The target was a zinc-ribbon domain-containing protein from a marine sediment metagenome, and the sequence used may be just one domain of it. The binder was a nanobody, and its site was a stretch of the target's β-strands and the loops beside them.

Target sequence: MKCPECEKAGLKSTIYDPGGYFITAMCVQSFWDEDGKRHVHDGNWRTKSYSCSNGHRWSESWRPKCPTCGKGGERKIINHNAAPL

Starting nanobody: QVQLVESGGGSVQAGGSLRLSCAASGSLSSYSMLGWFRQAPGKEREGVAALSSDQRTMYYANSVKGRFTVSLDNAKNTVYLQMNSLKPEDTALYYCAASDEPSYGAAFADYWKYWGQGTQVTVSA

Predicted structure:
């Protein structure tokens, strides 16, 4: 993994992992389809927040993919560098 | 000014349970995140568990996942931490905290503006 801001700037950095993650509390849909296969459509975002040795902060969010149909599996990066306390 | 007052700390043997409470002087709904941090002697303060004020987003440190549960009661302006299966490494001063920052920034302790004075939890082998 690389810091997105450092990568854009051609800088090297160390990445710090806070040792935990966020999760949303949405309903999970599960069902068996007409072929008897189990679907689990979990729309909850997991998010880990990172920092780097150059002081940049960001989060990576993702959703799990349904094992049968592949629904979900999205990933996005959220930048936190613009907003101090 | 917001005041956060923790209670429920104490001594317990490994495998035991404790429930921490944090009474807030103002409405919990006025903040983005509410949660718990801990600091053991000689170590940096670390995030333990947190919950957004609308209860739609929660955080747990990997070291406490499955053992601790954060919750809140908006009617009582109170945040709770249920701690089960306690281990000696859970020994620390536990702080209630509140943040105005959006959820994912709240992983960083310096984004938390309001802090209680802490309650001691001691877990003996």

Residues are numbered sequentially along each chain, not by an antibody scheme. All structures and changes in binding described here were predicted by computation, and none was measured.

In the starting model, the nanobody's CDR2 and adjoining framework ran along target residues G19 to A25, making backbone hydrogen bonds, while CDR3 reached across to target T47, S49, R57 and I78. Each variant was compared with its parent, the best design up to that point.

## Position 108

Mutating F to S at position 108, in CDR3, gave a large predicted loss. The parent's ring had rested on target S49, Y50 and R57, and the variant could not be placed confidently on the target. Serine is small and polar, so it probably left that strand surface uncovered.

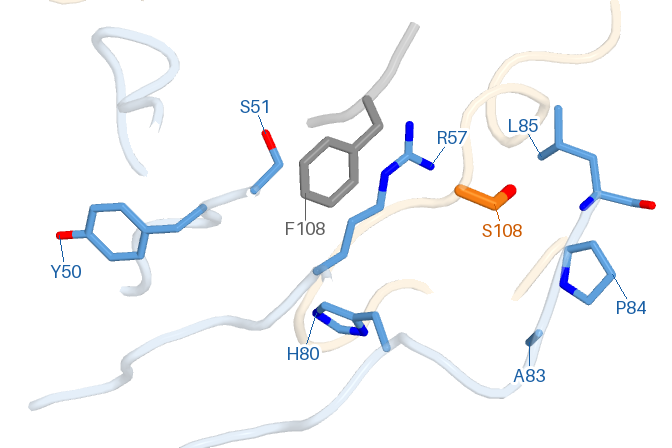
F108S overlaid on the parent's pose near target Y50, S51 and R57, with the old side chain gray, the new one orange and target residues blue. These views use one predicted model apiece and draw its polar contacts as dashes; the discussion ignores those that don't recur across predictions.

## Position 59

Predicted affinity fell sharply with Y to R at position 59, in CDR2. The tyrosine had lain against target G20, Y21 and F22, and with arginine no reliable pose emerged. A flexible, charged chain was presumably a poor substitute for a flat ring against a glycine and two aromatics.

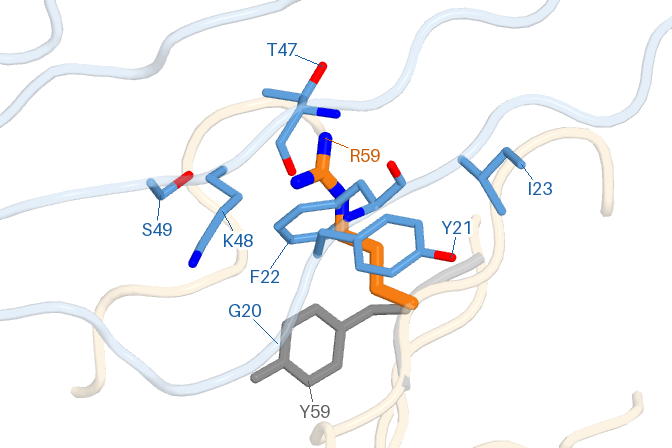
Y59R overlaid on the parent's pose, with target G20, Y21 and F22.

## Positions 59 and 103

Y to H at position 59, together with S to E at position 103, produced a large predicted loss. The binding pose became uncertain. Histidine offered a smaller, more polar ring to target G20–F22, while glutamate put a charge where CDR3's serine had grazed target F22. Either could have been responsible.

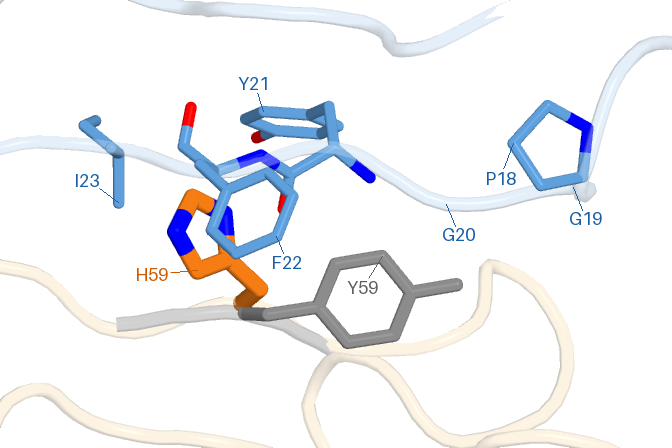
Y59H overlaid on the parent's pose, with target G20, Y21 and F22.

## Positions 59 and 110

This variant combined Y to F at position 59 with D to F at position 110, and predicted affinity dropped steeply. No dependable pose remained. The first mutation removed only a hydroxyl, whereas the second removed CDR3's salt bridge to target R57. The salt bridge was a tempting explanation, but the pair did not establish that phenylalanine was acceptable at 59.

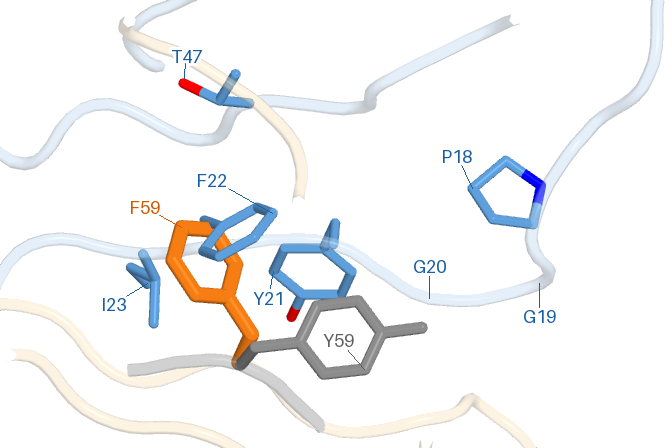
Y59F overlaid on the parent's pose, near target G19 to F22.

## Position 101

E to F at position 101, in CDR3, left predicted affinity about the same. Glutamate had touched the target's terminal L85, and phenylalanine touched neighbouring P84 instead. Such different side chains faring alike suggested that contact with this tail mattered little. The mutation was not kept.

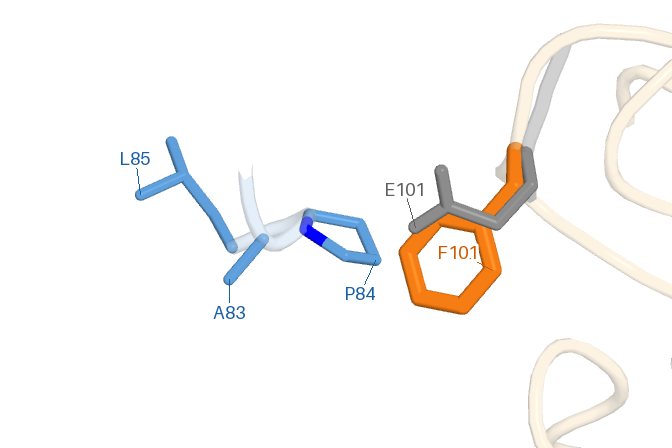
E101F beside target A83, P84 and L85.

## Position 107

A large predicted loss followed A to L at position 107, in CDR3. The alanine's methyl had sat against target F22, and the leucine variant had no convincing pose. Since both residues are hydrophobic, the likely problem was too little room.

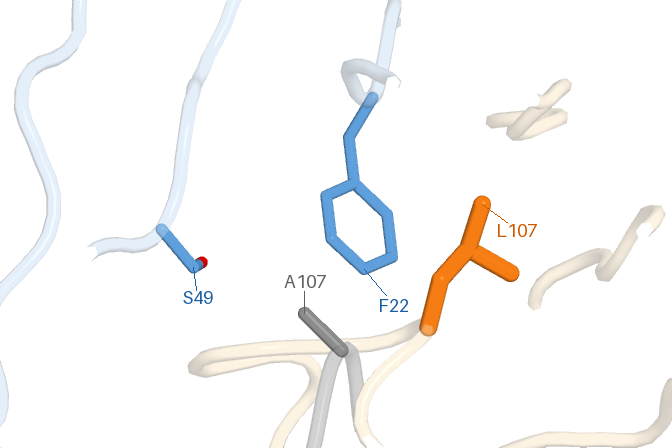
A107L overlaid on the parent's pose, with target F22 and S49.

## Positions 59 and 112

With Y to K at position 59 and W to Q at position 112, predicted affinity fell a long way. The complex could not be modelled with confidence. Lysine, like arginine, removed the ring that had covered target G20–F22. The nanobody's W112 had made no stable target contact, but it may have supported CDR3, so the loss could not be assigned to 59 alone.

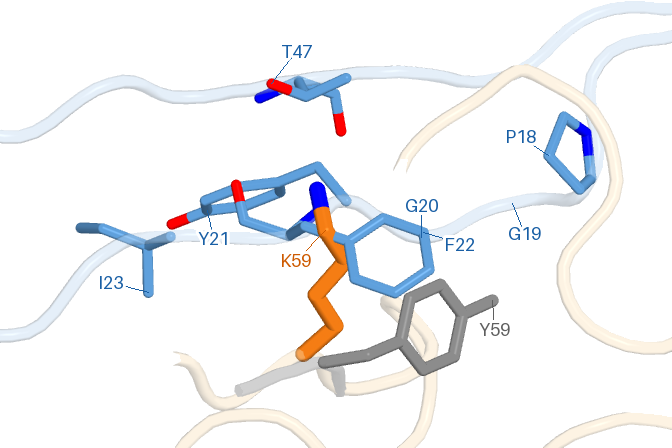
Y59K overlaid on the parent's pose, with target G20, Y21 and F22.

## Position 104

Y to E at position 104, in CDR3, brought a predicted loss. The tyrosine had packed against target F22, T47 and I78, with its backbone hydrogen-bonded to target S49. The variant's pose was unreliable, plausibly because a carboxylate is costly to bury in such a nonpolar patch.

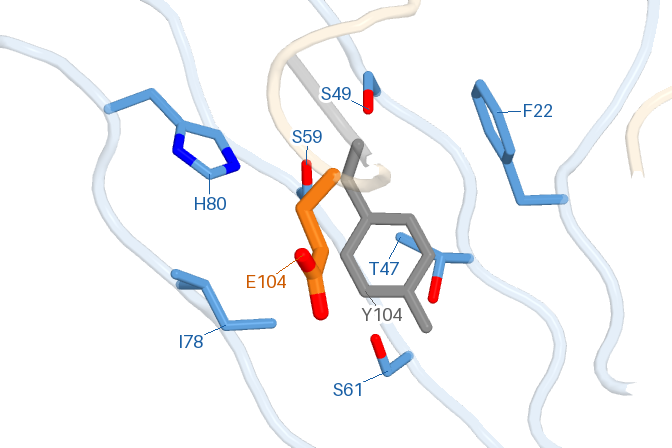
Y104E among target F22, T47, S49 and I78.

## Position 108 again

F to M at position 108 caused a large predicted loss. As with serine, no well-defined pose survived. Methionine retained hydrophobicity and much of the bulk, which suggested that the surface at target S49, Y50 and R57 needed the flat, rigid ring itself.

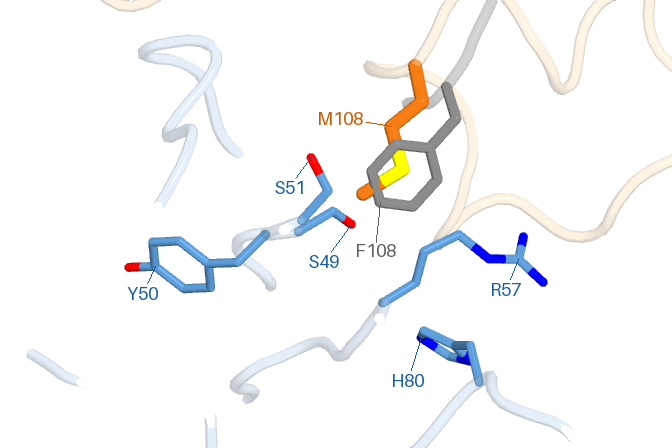
F108M with target S49, Y50, S51 and R57.

## Positions 103 and 111

S to T at position 103 and Y to W at position 111, both in CDR3, gave a predicted gain. Threonine packed against target F22, which serine had only brushed, and tryptophan lay against target H80, whereas tyrosine had lain against target R57. Either the added methyl or the broader ring might have helped. The variant became the parent, carrying both mutations.

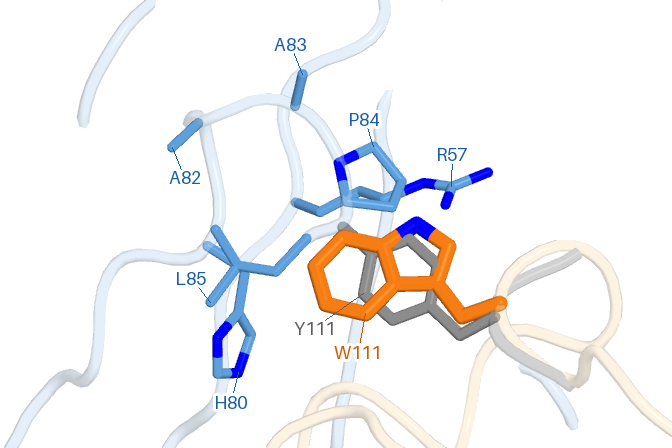
Y111W near target R57 and H80.

## Position 33

Predicted affinity fell heavily on mutating M to E at position 33, in CDR1. In the starting model, methionine had been among the side chains surrounding target F22. The variant yielded no trustworthy pose, probably because it brought a charge into that hydrophobic cluster.

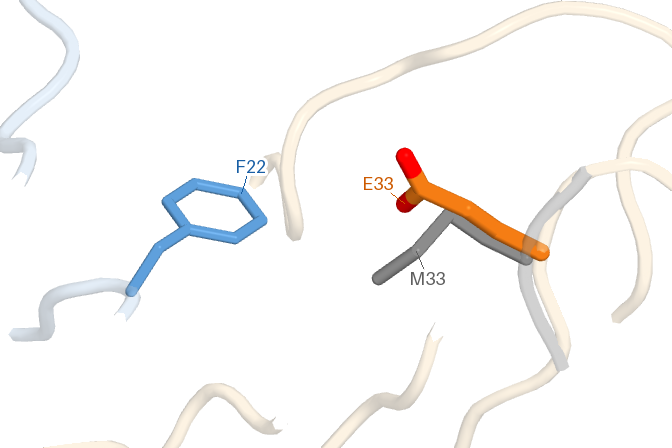
M33E overlaid on the parent's pose, with target F22.

## Position 56

R to H at position 56, in CDR2, made no appreciable difference to predicted affinity. Both residues formed the same backbone-to-backbone hydrogen bond with target A25, an interaction that needs no particular side chain. The parent kept its arginine.

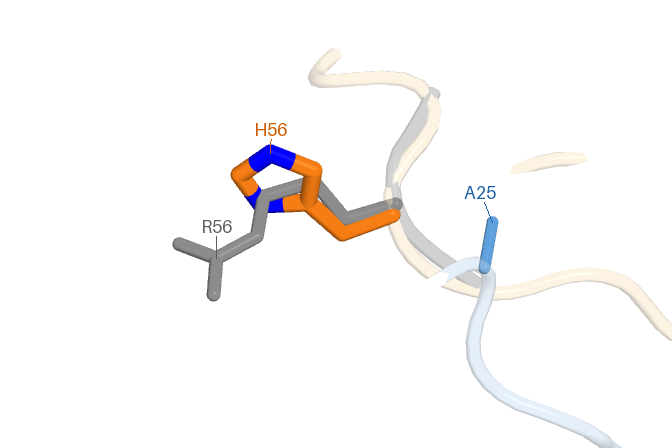
R56H beside target A25.

## Positions 104 and 108

Pairing Y to V at position 104 with F to L at position 108 led to a large predicted loss. The variant lacked a credible pose. It had given up two rings, one against target F22, T47 and I78, the other against target S49, Y50 and R57. Given the earlier results at 108, leucine there might have been enough, leaving valine's effect unknown.

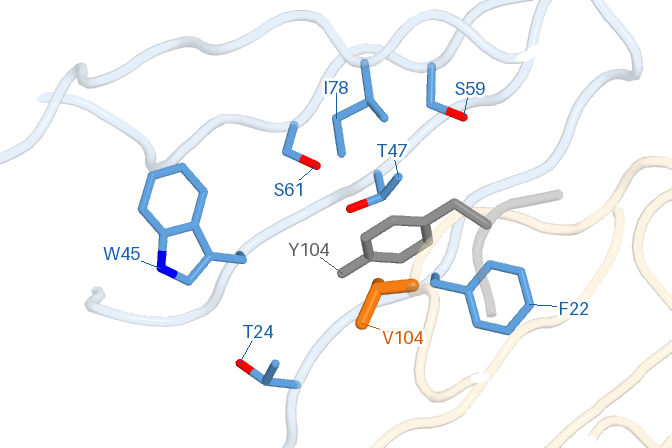
Y104V with target F22, T47 and I78.

## Position 105

Predicted affinity rose with G to L at position 105, in CDR3. Glycine had scarcely reached target H80, whereas leucine packed against both H80 and R57. It apparently filled vacant space between the histidine ring and the arginine's long side chain. This variant became the parent.

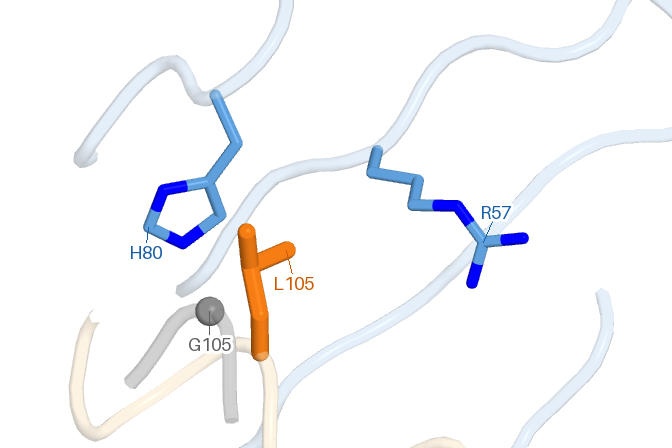
G105L with target R57 and H80.

## Position 104 again

Y to F at position 104 was essentially neutral for predicted affinity. Phenylalanine lost the parent's hydrogen bond to target T47 but kept the packing on F22, T47 and I78 and the backbone bond to S49. The nanobody's M33 also regained contact with target F22. The hydroxyl therefore seemed dispensable, though tyrosine was retained.

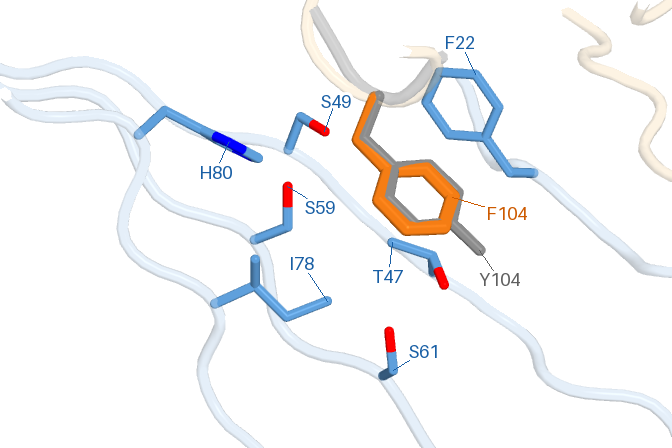
Y104F among target F22, T47, S49 and I78.

## Position 103

T to S at position 103, restoring the starting residue, gave a predicted gain. Serine only skimmed target F22 and H80, where threonine had packed on F22, so the local contacts did not explain it.

Elsewhere, the nanobody's Y59 gained a hydrogen bond to the backbone of target G20, K65 gained one to target Y21, and Y104 reached target S59. Meanwhile its M58 lost packing on target A25, Y60 lost packing on target Y21, and Y104 lost its bond to target T47. Removing the methyl may have let the interface settle differently. The result also hinted that W111 had driven the earlier paired gain, although L105 had since been added. This variant became the parent.

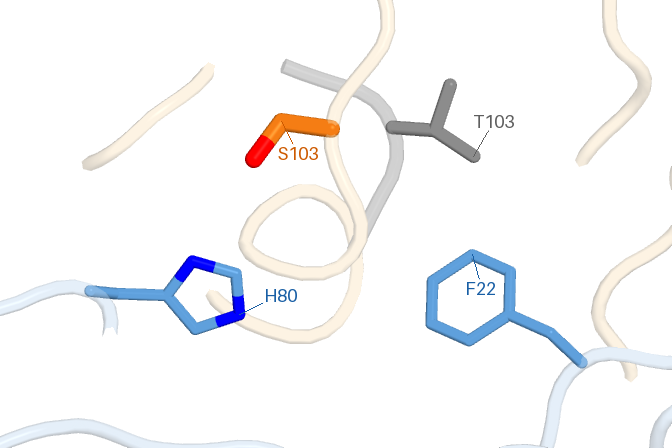
T103S near target F22 and H80.

## Positions 56 and 110

R to Y at position 56 with D to Y at position 110 produced a large predicted loss. Y56 kept the backbone bond to target A25 and added packing on target T24 and M26. Y110, however, gave up the salt bridge to target R57 and found no lasting contact, and the nanobody's F108 also lost its packing on R57. This pointed to position 110, whose aspartate may have held the arginine in place, though that mutation was never tested alone.

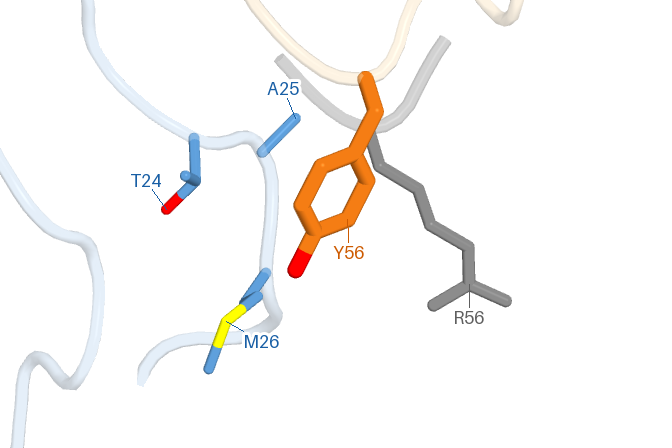
R56Y with target T24, A25 and M26.

## Position 55

Q to G at position 55, in CDR2, sharply lowered predicted affinity. The glutamine had made only glancing contact with target A25, yet the variant had no secure pose. Lost contacts could hardly account for this, and glycine may instead have loosened the turn leading into CDR2's bonded strand.

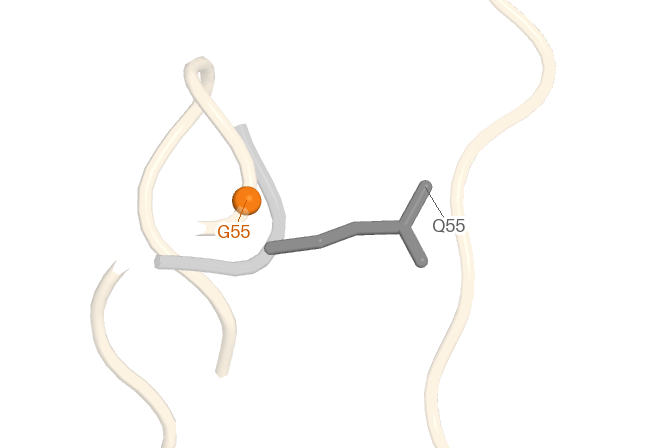
Q55G, with no target residue close enough to be drawn.

## Positions 58 and 104

After M to F at position 58 and Y to L at position 104, predicted affinity was roughly unchanged. F58, in CDR2, kept the backbone bond to target I23 but shifted its packing from I23 to A25. L104 still met target F22 and T47 and kept the backbone bond to S49, trading S59 and I78 for H80. The nanobody's K65 lost its hydrogen bond to target Y21. A sizeable aliphatic residue could thus serve at 104, at least alongside F58. Neither mutation was kept.

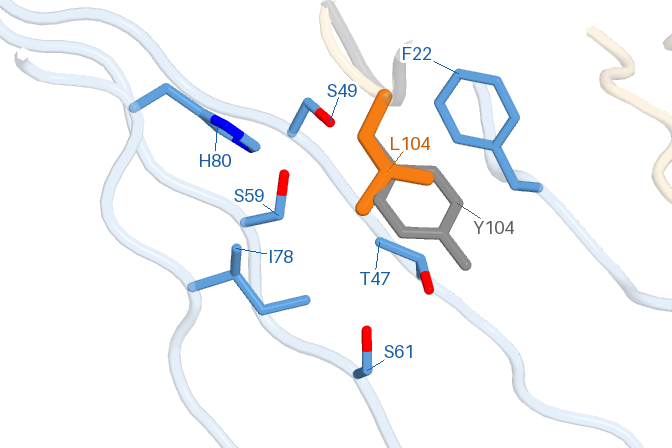
Y104L with target F22, T47, S49, I78 and H80.

## What the target wanted

The best design was the variant that restored S103. It differed from the start by G to L at position 105 and Y to W at position 111, and showed a large predicted gain over it, with a confidently modelled interface.

Its sequence: QVQLVESGGGSVQAGGSLRLSCAASGSLSSYSMLGWFRQAPGKEREGVAALSSDQRTMYYANSVKGRFTVSLDNAKNTVYLQMNSLKPEDTALYYCAASDEPSYLAAFADWWKYWGQGTQVTVSA

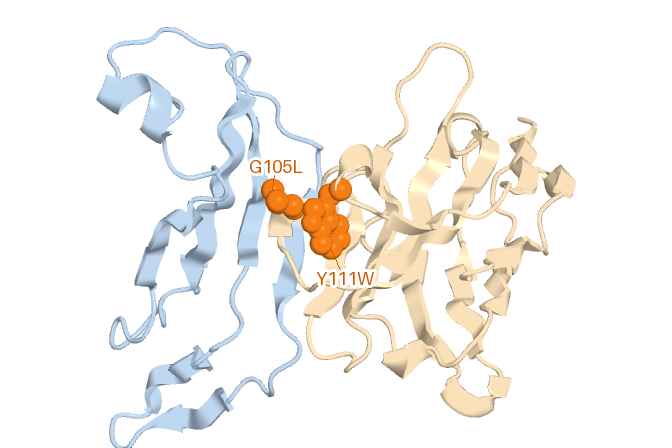
The whole final complex, with the target pale blue, the nanobody pale orange and side chains that differ from the start as orange spheres.

The predictions favored a binder that paired its backbone with the target's strand and surrounded target F22. Nanobody residues 56, 58, 60 and 62 made backbone hydrogen bonds to target A25, I23, Y21 and G19, and the side chains at 56 and 58 had some latitude. Around F22, the models favored tyrosine at 59, a small alanine at 107, serine over threonine at 103, and a large hydrophobic residue at 104, where phenylalanine matched tyrosine.

Around target R57, they favored phenylalanine at 108, aspartate at 110 for the salt bridge, and leucine at 105 reaching across to target H80. Tryptophan at 111 was probably helpful, although it was not among the final model's steady contacts.

The changes to avoid, by these predictions, were charges at 33, 59 or 104, extra bulk at 107, loss of the ring at 108 and glycine at 55. Replacing the aspartate at 110 also looked costly, though that evidence came only from paired mutations.